Mutating an antibody Fv against a four-helix bundle copper-binding protein

The target is a four-helix bundle copper-binding protein from Bacillales: MIVRACNHCYDACLKEEHVNMMLESIRLDRECADICSFLAQAIGRGTPFISELAKVCDKICESCGNECKKHDHEQCQKCAEACL

The starting Fv, with its heavy (H:) and light (L:) chains each numbered sequentially, is: VH: QVQLQQSGPELVRPGVSVKISCKGSGYTFTFRDMHWVKQSHAESLEWIGVIDPEDGATNYNQKFKDKATMTVDISSSTAYLELARLTSEDSAIYYCARDKEFFNRLDYWGQGTLVTVSS VL: DIVMTQTPKFLLVSAGDKVTITCKASQSIYGIITWYQQKPGQSPKLLIYYADSRYAGVPDRFTGSGYGTDFTFTISTVQAEDLAVYFCQQSGSLPLTFGGGTKVEIK

Predicted structure:
Amino acid sequence: MIVRACNHCYDACLKEEHVNMMLESIRLDRECADICSFLAQAIGRGTPFISELAKVCDKICESCGNECKKHDHEQCQKCAEACL
Amino acid sequence: QVQLQQSGPELVRPGVSVKISCKGSGYTFTFRDMHWVKQSHAESLEWIGVIDPEDGATNYNQKFKDKATMTVDISSSTAYLELARLTSEDSAIYYCARDKEFFNRLDYWGQGTLVTVSS
Amino acid sequence: DIVMTQTPKFLLVSAGDKVTITCKASQSIYGIITWYQQKPGQSPKLLIYYADSRYAGVPDRFTGSGYGTDFTFTISTVQAEDLAVYFCQQSGSLPLTFGGGTKVEIK
């Protein structure tokens, strides 16, 4: 579940001792969770923009997943797996 | 590294049931939905349905609702397809395939399980 | 159910030829169409999703386009290893439905 994995990763990374090294992951976690949550709601409403939204969501998920897999923390590896 | 390993071929008589397994490895099993697809011949693919392994929720193609039952066992990372009251029309290759969340695009497929129903 | 009408059913081509396959949906699926390749004896392999996005590792010669109901899949310069059956799949509505397939053979 992408939204849950990204939100958990966001929160857990903010609590890490070396948070300064994880700032890009934190930013992308927020963006990825937000776009995928919006897409889920838009699908439920029958959006005519589903393909455009899905392409943006995939691009953000790819960026988030690739950034998160750089870090050894479990929350980062789980987030990367969910997004990629 | 992601693998979907299906159970072996089945040769069965009409009227019995068969249960096909699909073991997922190399990924977190609950992070992807599992689909089942029937291939009756080289140019005929039919979607059977999808199961969410997290809570077991299913959505079936109405055509297969009385034929197929999808289940999962999270502890063994295995999805199952049970086919009831087999007839010759059920002879096919059956695939499991996982999707990436949203839009049901099937990025990894099992090797297929041949089911042959003989009289 | 959304019917996917895929044409042609069969193509016999030479290496280097351009291959064009079309799928028409019985109602709008926006751009939510996927293209698969199934080589002999293998399971299907994802090539193109969202009409025009190539899956990771898919060569540039494979492209897709379309929106609404009319979709095209193209192999710009077909190679011997492209011998396969190609399928479109719509994901705009459940149940998911597939085109009838296009068998591509190389002389």

All structures and binding effects here are computed estimates that only experiments could confirm.

Is predicted binding lost with H:phenylalanine 102 to methionine, L:glycine 31 to arginine and L:tyrosine 49 to glutamate? At the start, H:Phe102 rests on the target's Cys36, Leu39 and Ala40, while L:Gly31 grazes its Ser51 and L:Tyr49 its Asp58.

Yes, predicted binding declines sharply, and the starting design stays. The variant has no reliable pose, so contacts cannot show which mutation is responsible.

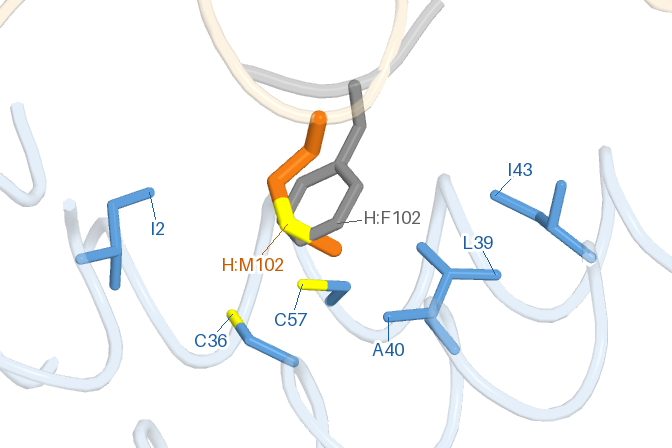
H:phenylalanine 102 to methionine, with the old side chain gray, the new one orange, and target residues including Cys36, Leu39 and Ala40 blue. Throughout, dashed lines are the polar contacts of just the one model drawn; a bond that most other predictions lack is treated as absent in the text.

With L:tyrosine 30 to glutamine, which replaces a CDR-L1 ring lying against the target's Pro48 and Ile50, is the binder predicted to become less sticky?

No, it is predicted to become stickier, making this the best design so far. Glutamine keeps both contacts and hydrogen-bonds to the Ile50 backbone, while L:Ile32 gains contact with target Ser51. A flexible amide probably suits the exposed backbone where this target loop enters a helix.

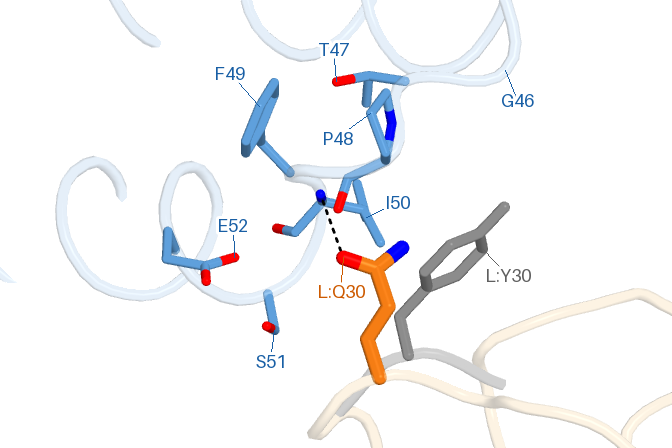
L:tyrosine 30 to glutamine, beside target Pro48, Ile50 and Ser51.

Does L:isoleucine 32 to methionine, at a CDR-L1 position touching target Ile50 and Ser51, give the target a stronger predicted partner than the best design so far?

No, an equivalent one is predicted, and the variant is set aside. Methionine also reaches target Ala54, and the L:Gly31 backbone bonds to Ser51, but H:Phe102 loses target Cys36. The gains and losses may cancel.

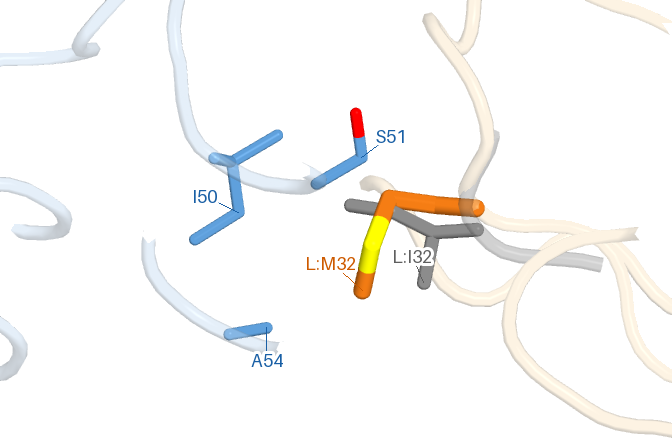
L:isoleucine 32 to methionine, near target Ile50, Ser51 and Ala54.

Is the variant with H:phenylalanine 103 to tyrosine, H:arginine 105 to leucine and L:aspartate 52 to glutamate expected to bind worse? H:Phe103 touches target Ala54, Cys57 and Asp58, while H:Arg105 and L:Asp52 form salt bridges with target Asp58 and Lys55, respectively.

Yes, far worse by prediction, so it is dropped. No dependable pose emerges. Leucine cannot pair with the negative Asp58, a plausible cause that this combination does not isolate.

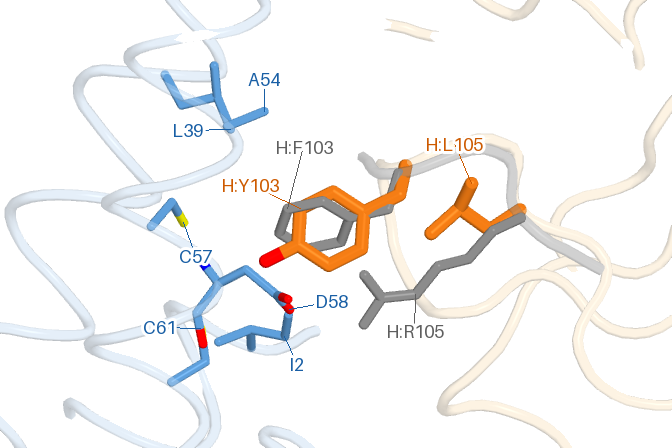
H:phenylalanine 103 to tyrosine and H:arginine 105 to leucine, laid onto the earlier pose near target Ala54, Cys57 and Asp58.

Is modelled binding lost with H:glutamate 54 to lysine, which reverses a CDR-H2 charge paired with target Arg4?

No, it is preserved in the model, though the mutation is not kept. Lysine gives up the salt bridge and lies against target Met1. Either the bridge contributes little or the new contact compensates.

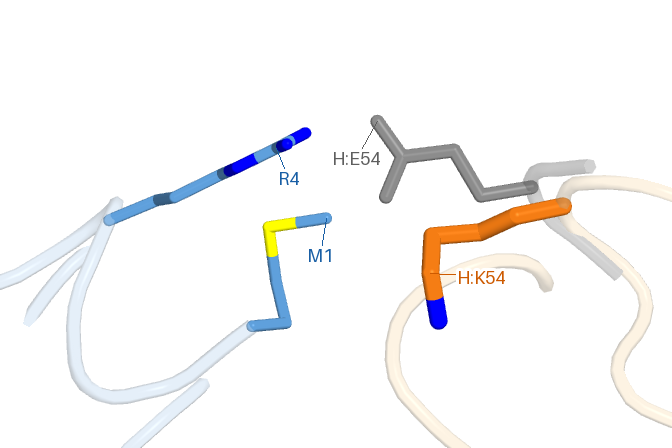
H:glutamate 54 to lysine, with target Met1 and Arg4.

With H:phenylalanine 103 to tyrosine, L:glutamine 30 to leucine and L:isoleucine 32 to histidine, does computed stickiness fall? Beforehand, H:Phe103 meets target Ala54, Cys57 and Asp58, L:Gln30 touches Pro48 and bonds to the Ile50 backbone, and L:Ile32 covers Ile50 and Ser51.

Yes, the variant is predicted to be much less sticky and is discarded. Tyrosine hydrogen-bonds to target Asp58, but leucine retains only Pro48 and histidine only Ile50, and H:Thr28 loses a bond to target Lys78. A looser hold by CDR-L1 may contribute.

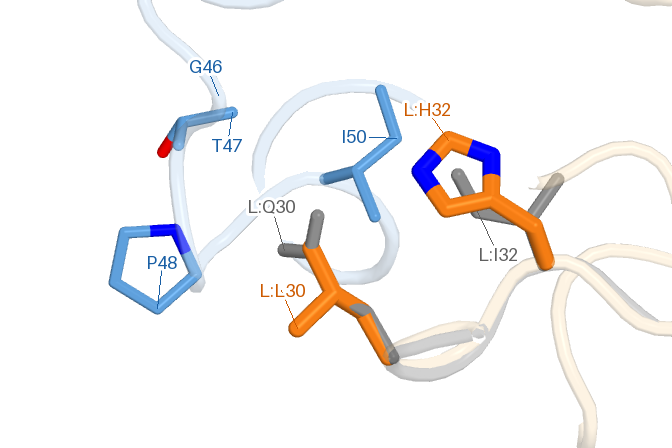
L:glutamine 30 to leucine and L:isoleucine 32 to histidine near target Pro48 and Ile50, with the old binder laid onto the new pose.

Do H:leucine 106 to phenylalanine, L:isoleucine 32 to methionine and L:glycine 92 to leucine make a stronger predicted partner? Of the old residues, only L:Ile32 steadily touches the target, at Ile50 and Ser51.

Yes, a stronger partner is predicted, and all three are carried forward. L:Met32 keeps both contacts, L:Leu92 in CDR-L3 joins it on Ile50, and H:Phe106 makes no lasting contact. Framework L:Tyr67 also settles against target Glu52. Methionine alone was neutral, so the gain probably needs another of the mutations, perhaps leucine helping to bury the hydrophobic Ile50.

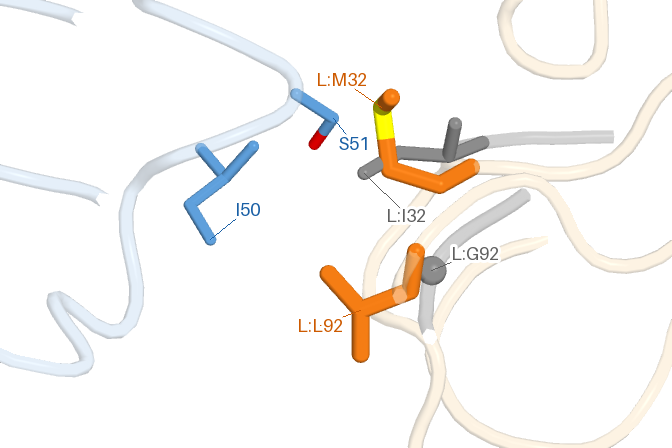
L:isoleucine 32 to methionine and L:glycine 92 to leucine, with target Ile50 and Ser51.

Is predicted binding worse with L:serine 53 to valine, at a CDR-L2 position that only brushes target Lys55?

No, the predictions are comparable, and serine stays. Valine's contact is just as faint, suggesting that this position is too peripheral for the swap to matter.

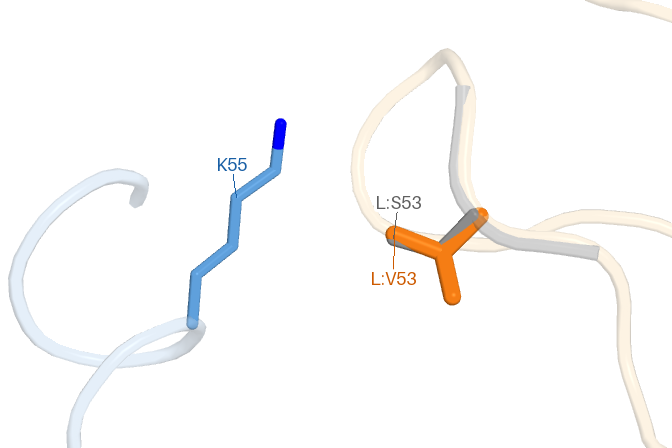
L:serine 53 to valine, beside target Lys55.

Is computed binding lost with L:methionine 32 to lysine, where the methionine lies against target Ile50 and Ser51?

Yes, computed binding declines, and methionine stays. Lysine keeps Ser51 but loses Ile50, and new hydrogen bonds elsewhere do not make up the difference. Ile50 seems to prefer a nonpolar neighbor, such as isoleucine or methionine, to a charged one.

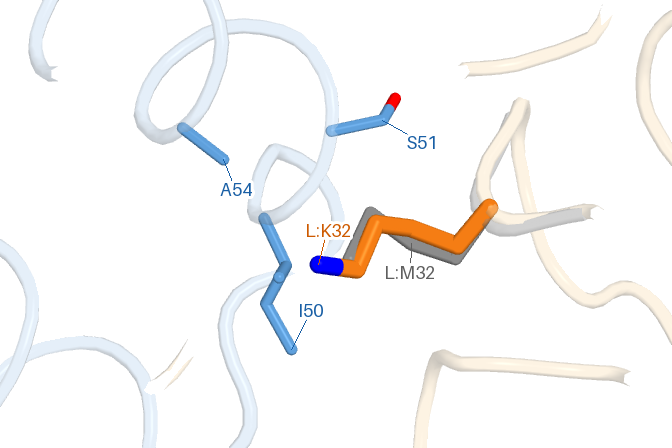
L:methionine 32 to lysine, near target Ile50, Ser51 and Ala54.

With H:phenylalanine 102 to leucine, replacing a CDR-H3 ring that now touches target Ala40 and Ile43, is the binder expected to be less sticky?

No, it is predicted to be about equally sticky, and phenylalanine remains. Leucine holds only Ala40, so a smaller hydrophobic side chain appears sufficient against this helix.

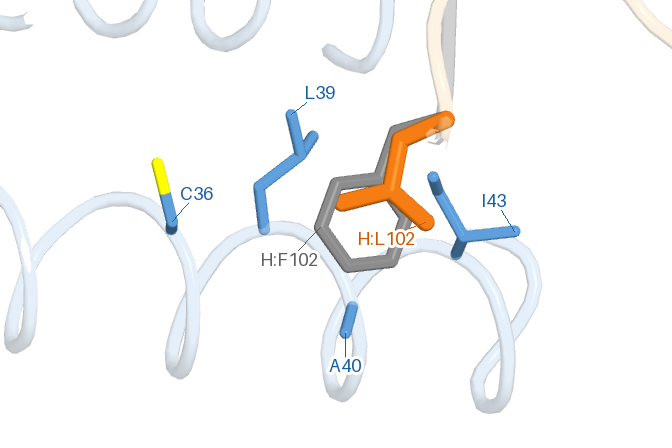
H:phenylalanine 102 to leucine, with target Cys36, Leu39, Ala40 and Ile43.

Do H:threonine 28 to serine, L:glycine 31 to phenylalanine and L:tyrosine 50 to phenylalanine give the target a stronger modelled partner? H:Thr28 hydrogen-bonds to target Lys78 and Glu81, the L:Gly31 backbone bonds to Ser51, and L:Tyr50 rests on Ala54 and Lys55.

No, a far weaker one is predicted, and none is kept. Serine preserves its bonds and both rings find contacts, but the L:Gly31 bond disappears. H:Lys100 loses target Ile2 and Cys83, and H:Glu101 approaches the likewise negative Asp58. The light-chain changes may shift the fit at CDR-H3's expense.

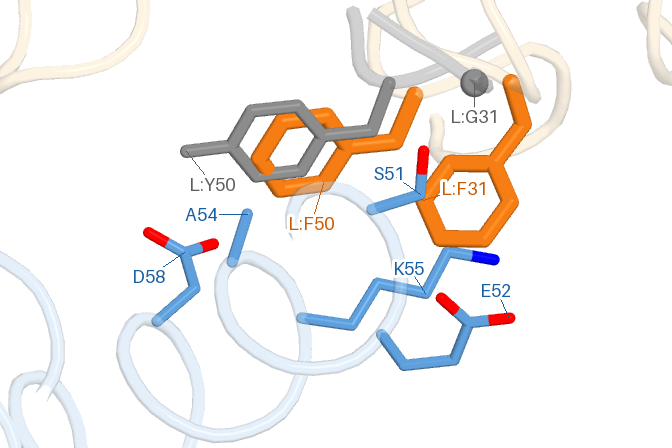
L:tyrosine 50 to phenylalanine and L:glycine 31 to phenylalanine, near target Ser51, Ala54, Lys55 and Asp58.

Is H:phenylalanine 103 to tyrosine, on its own, worse for predicted binding? This CDR-H3 ring currently touches target Ala54 and Cys57.

No, the two are computed to be comparable, so phenylalanine stays. Tyrosine trades Cys57 for contact and a hydrogen bond with target Asp58, apparently an even exchange. The earlier losses in variants containing it therefore probably involve the accompanying mutations.

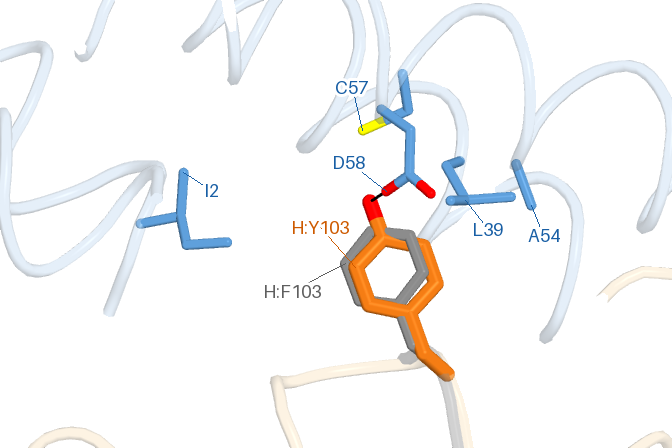
H:phenylalanine 103 to tyrosine, beside target Ala54, Cys57 and Asp58.

Is predicted binding lost with H:phenylalanine 31 to tryptophan, H:lysine 100 to threonine and H:phenylalanine 103 to methionine? H:Phe31 covers target Met1, Lys78, Glu81 and Ala82, H:Lys100 touches Ile2 and bonds to the Cys83 backbone, and H:Phe103 meets Ala54 and Cys57.

Yes, predicted binding declines steeply, and the variant is dropped. Tryptophan keeps the old contacts, but threonine makes no stable ones and methionine moves to target Ile43 and Ile50. H:Arg32 also loses its bond to the Glu81 backbone. Weaker anchoring of the target's C-terminal end is one possible reason.

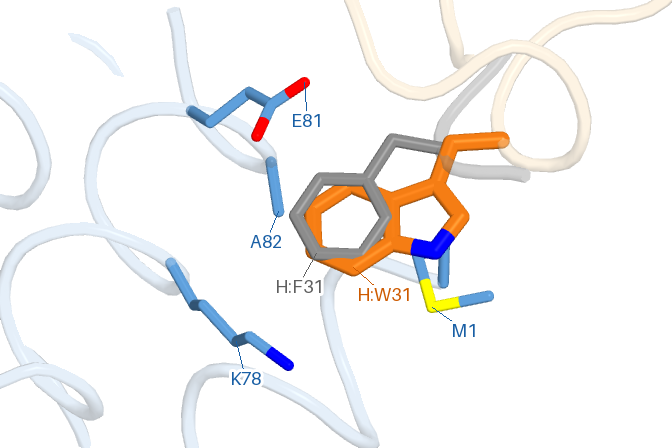
H:phenylalanine 31 to tryptophan, with target Met1, Lys78, Glu81 and Ala82.

With H:arginine 32 to tyrosine, H:arginine 105 to threonine and L:glutamine 30 to methionine, does the modelled binder become less sticky? H:Arg32 bonds to the target backbone at Glu81 and Ala82, H:Arg105 pairs with Asp58, and L:Gln30 bonds to the backbone at Thr47, Ile50 and Ser51.

Yes, far less sticky by prediction, so nothing is carried forward. The complex cannot be modelled with confidence. Removing polar anchors from separate patches at once may be too much, though their individual shares are unknown.

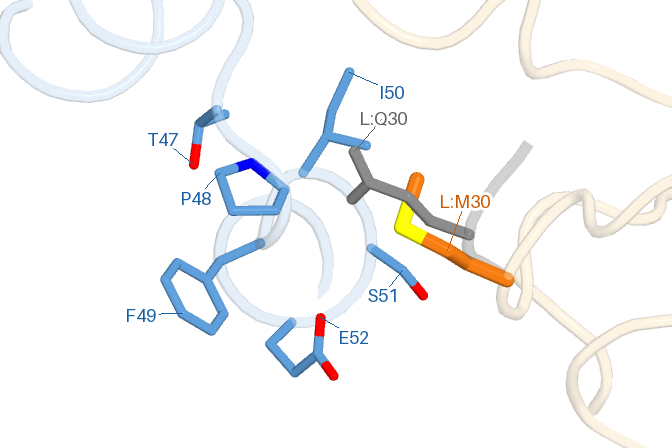
L:glutamine 30 to methionine, near target Thr47, Pro48, Ile50 and Ser51.

Do H:aspartate 33 to histidine, H:aspartate 99 to serine and L:serine 91 to threonine, all at positions without lasting target contact, make a stronger predicted partner?

Yes, a stronger one is predicted, and it becomes the best design so far. The new residues make no steady contact either, and small shifts elsewhere do not explain the gain. Removing two negative charges might alter the loops' shape or ease repulsion from acidic target residues.

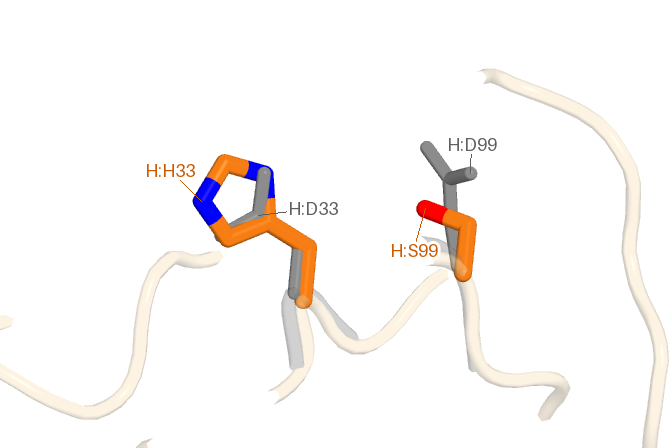
H:aspartate 33 to histidine and H:aspartate 99 to serine, with no target residue near enough to draw.

Is the variant with H:phenylalanine 31 to alanine, H:glutamate 101 to tryptophan and H:phenylalanine 103 to methionine computed to bind worse? H:Phe31 covers target Met1, Lys78, Glu81 and Ala82, H:Glu101 bonds to the backbone of Met1 and Ile2, and H:Phe103 touches Leu39, Ala54, Cys57 and Asp58.

Yes, much worse in the computation, and it is discarded. Alanine loses the ring's contacts, tryptophan touches Met1 and Ile2 without hydrogen bonds, and methionine keeps only Cys57 and Asp58. Lost packing and lost bonds may both contribute.

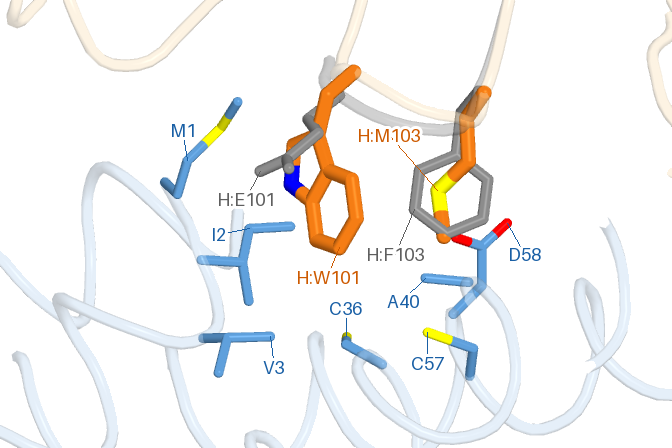
H:phenylalanine 103 to methionine and H:glutamate 101 to tryptophan, near target Met1, Ile2, Cys57 and Asp58.

Is modelled binding lost with H:phenylalanine 31 to tyrosine, H:phenylalanine 103 to isoleucine and L:glutamine 30 to tyrosine? The phenylalanines have the contacts just described, while L:Gln30 touches target Pro48 and Ile50 and bonds to the nearby backbone.

No, it is preserved in the model, though the variant is not adopted. Both tyrosines keep the old packing, but the glutamine's bonds vanish, isoleucine has no steady contact, and H:Lys100 loses its salt bridge to target Asp58. The contacts do not explain why these losses are tolerated.

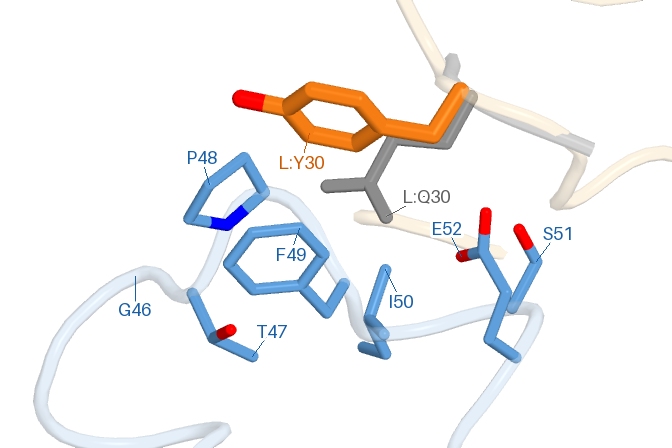
L:glutamine 30 to tyrosine, beside target Thr47, Pro48, Ile50 and Ser51.

With L:glycine 31 to aspartate, where the glycine's backbone bonds to target Ser51, is the binder predicted to become less sticky?

No, about equally sticky by prediction, and glycine stays. Aspartate hydrogen-bonds to Ser51 and forms a salt bridge with target Lys55, but neighboring L:Gln30 lets go of Thr47 and Pro48. That loss, or the cost of stripping water from a charge, may offset the gain.

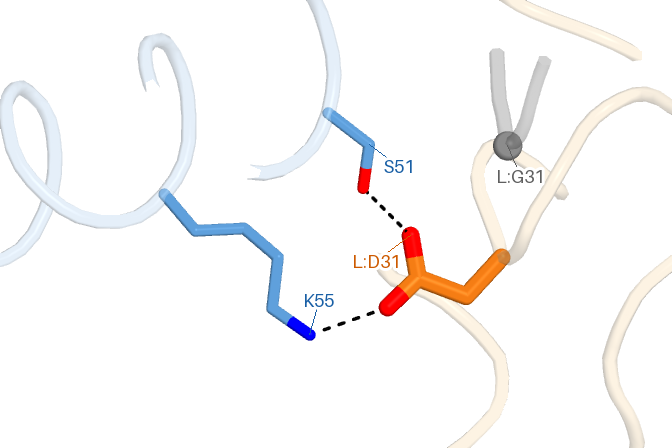
L:glycine 31 to aspartate, with target Ser51 and Lys55.

The best design overall carries H:His33, H:Ser99, H:Phe106, L:Gln30, L:Met32, L:Thr91 and L:Leu92. It is predicted to bind far better than the start, with a confidently modelled interface. Its sequence is: VH: QVQLQQSGPELVRPGVSVKISCKGSGYTFTFRHMHWVKQSHAESLEWIGVIDPEDGATNYNQKFKDKATMTVDISSSTAYLELARLTSEDSAIYYCARSKEFFNRFDYWGQGTLVTVSS VL: DIVMTQTPKFLLVSAGDKVTITCKASQSIQGMITWYQQKPGQSPKLLIYYADSRYAGVPDRFTGSGYGTDFTFTISTVQAEDLAVYFCQQTLSLPLTFGGGTKVEIK

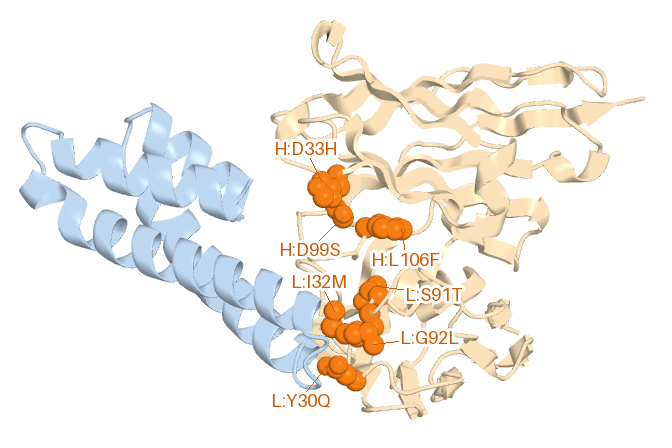
The final complex, with the target pale blue, the binder pale orange, and side chains that differ from the start as orange spheres.

What does this target want from a binder? Around its Ile50, the predictions favor nonpolar side chains, as in L:Met32 and L:Leu92, with L:Gln30 bonding to the adjacent backbone. Along its helices they favor hydrophobic residues at H:102 and H:103, with some freedom of shape, alongside L:Tyr50. The favored designs match target Asp58 with positive H:Lys100 and H:Arg105, and target Lys55 with negative L:Asp52. They hold the target's chain ends with an aromatic ring at H:31 and hydrogen bonds from H:Thr28, H:Arg32, H:Lys100 and H:Glu101, although the evidence for these anchors and charge pairs comes from combined mutations.

The predictions disfavor lysine at L:32 and most combinations that remove several anchors together. They do not reward every added hydrogen bond or salt bridge, and they can favor changes in loop residues that make no steady contact with the target.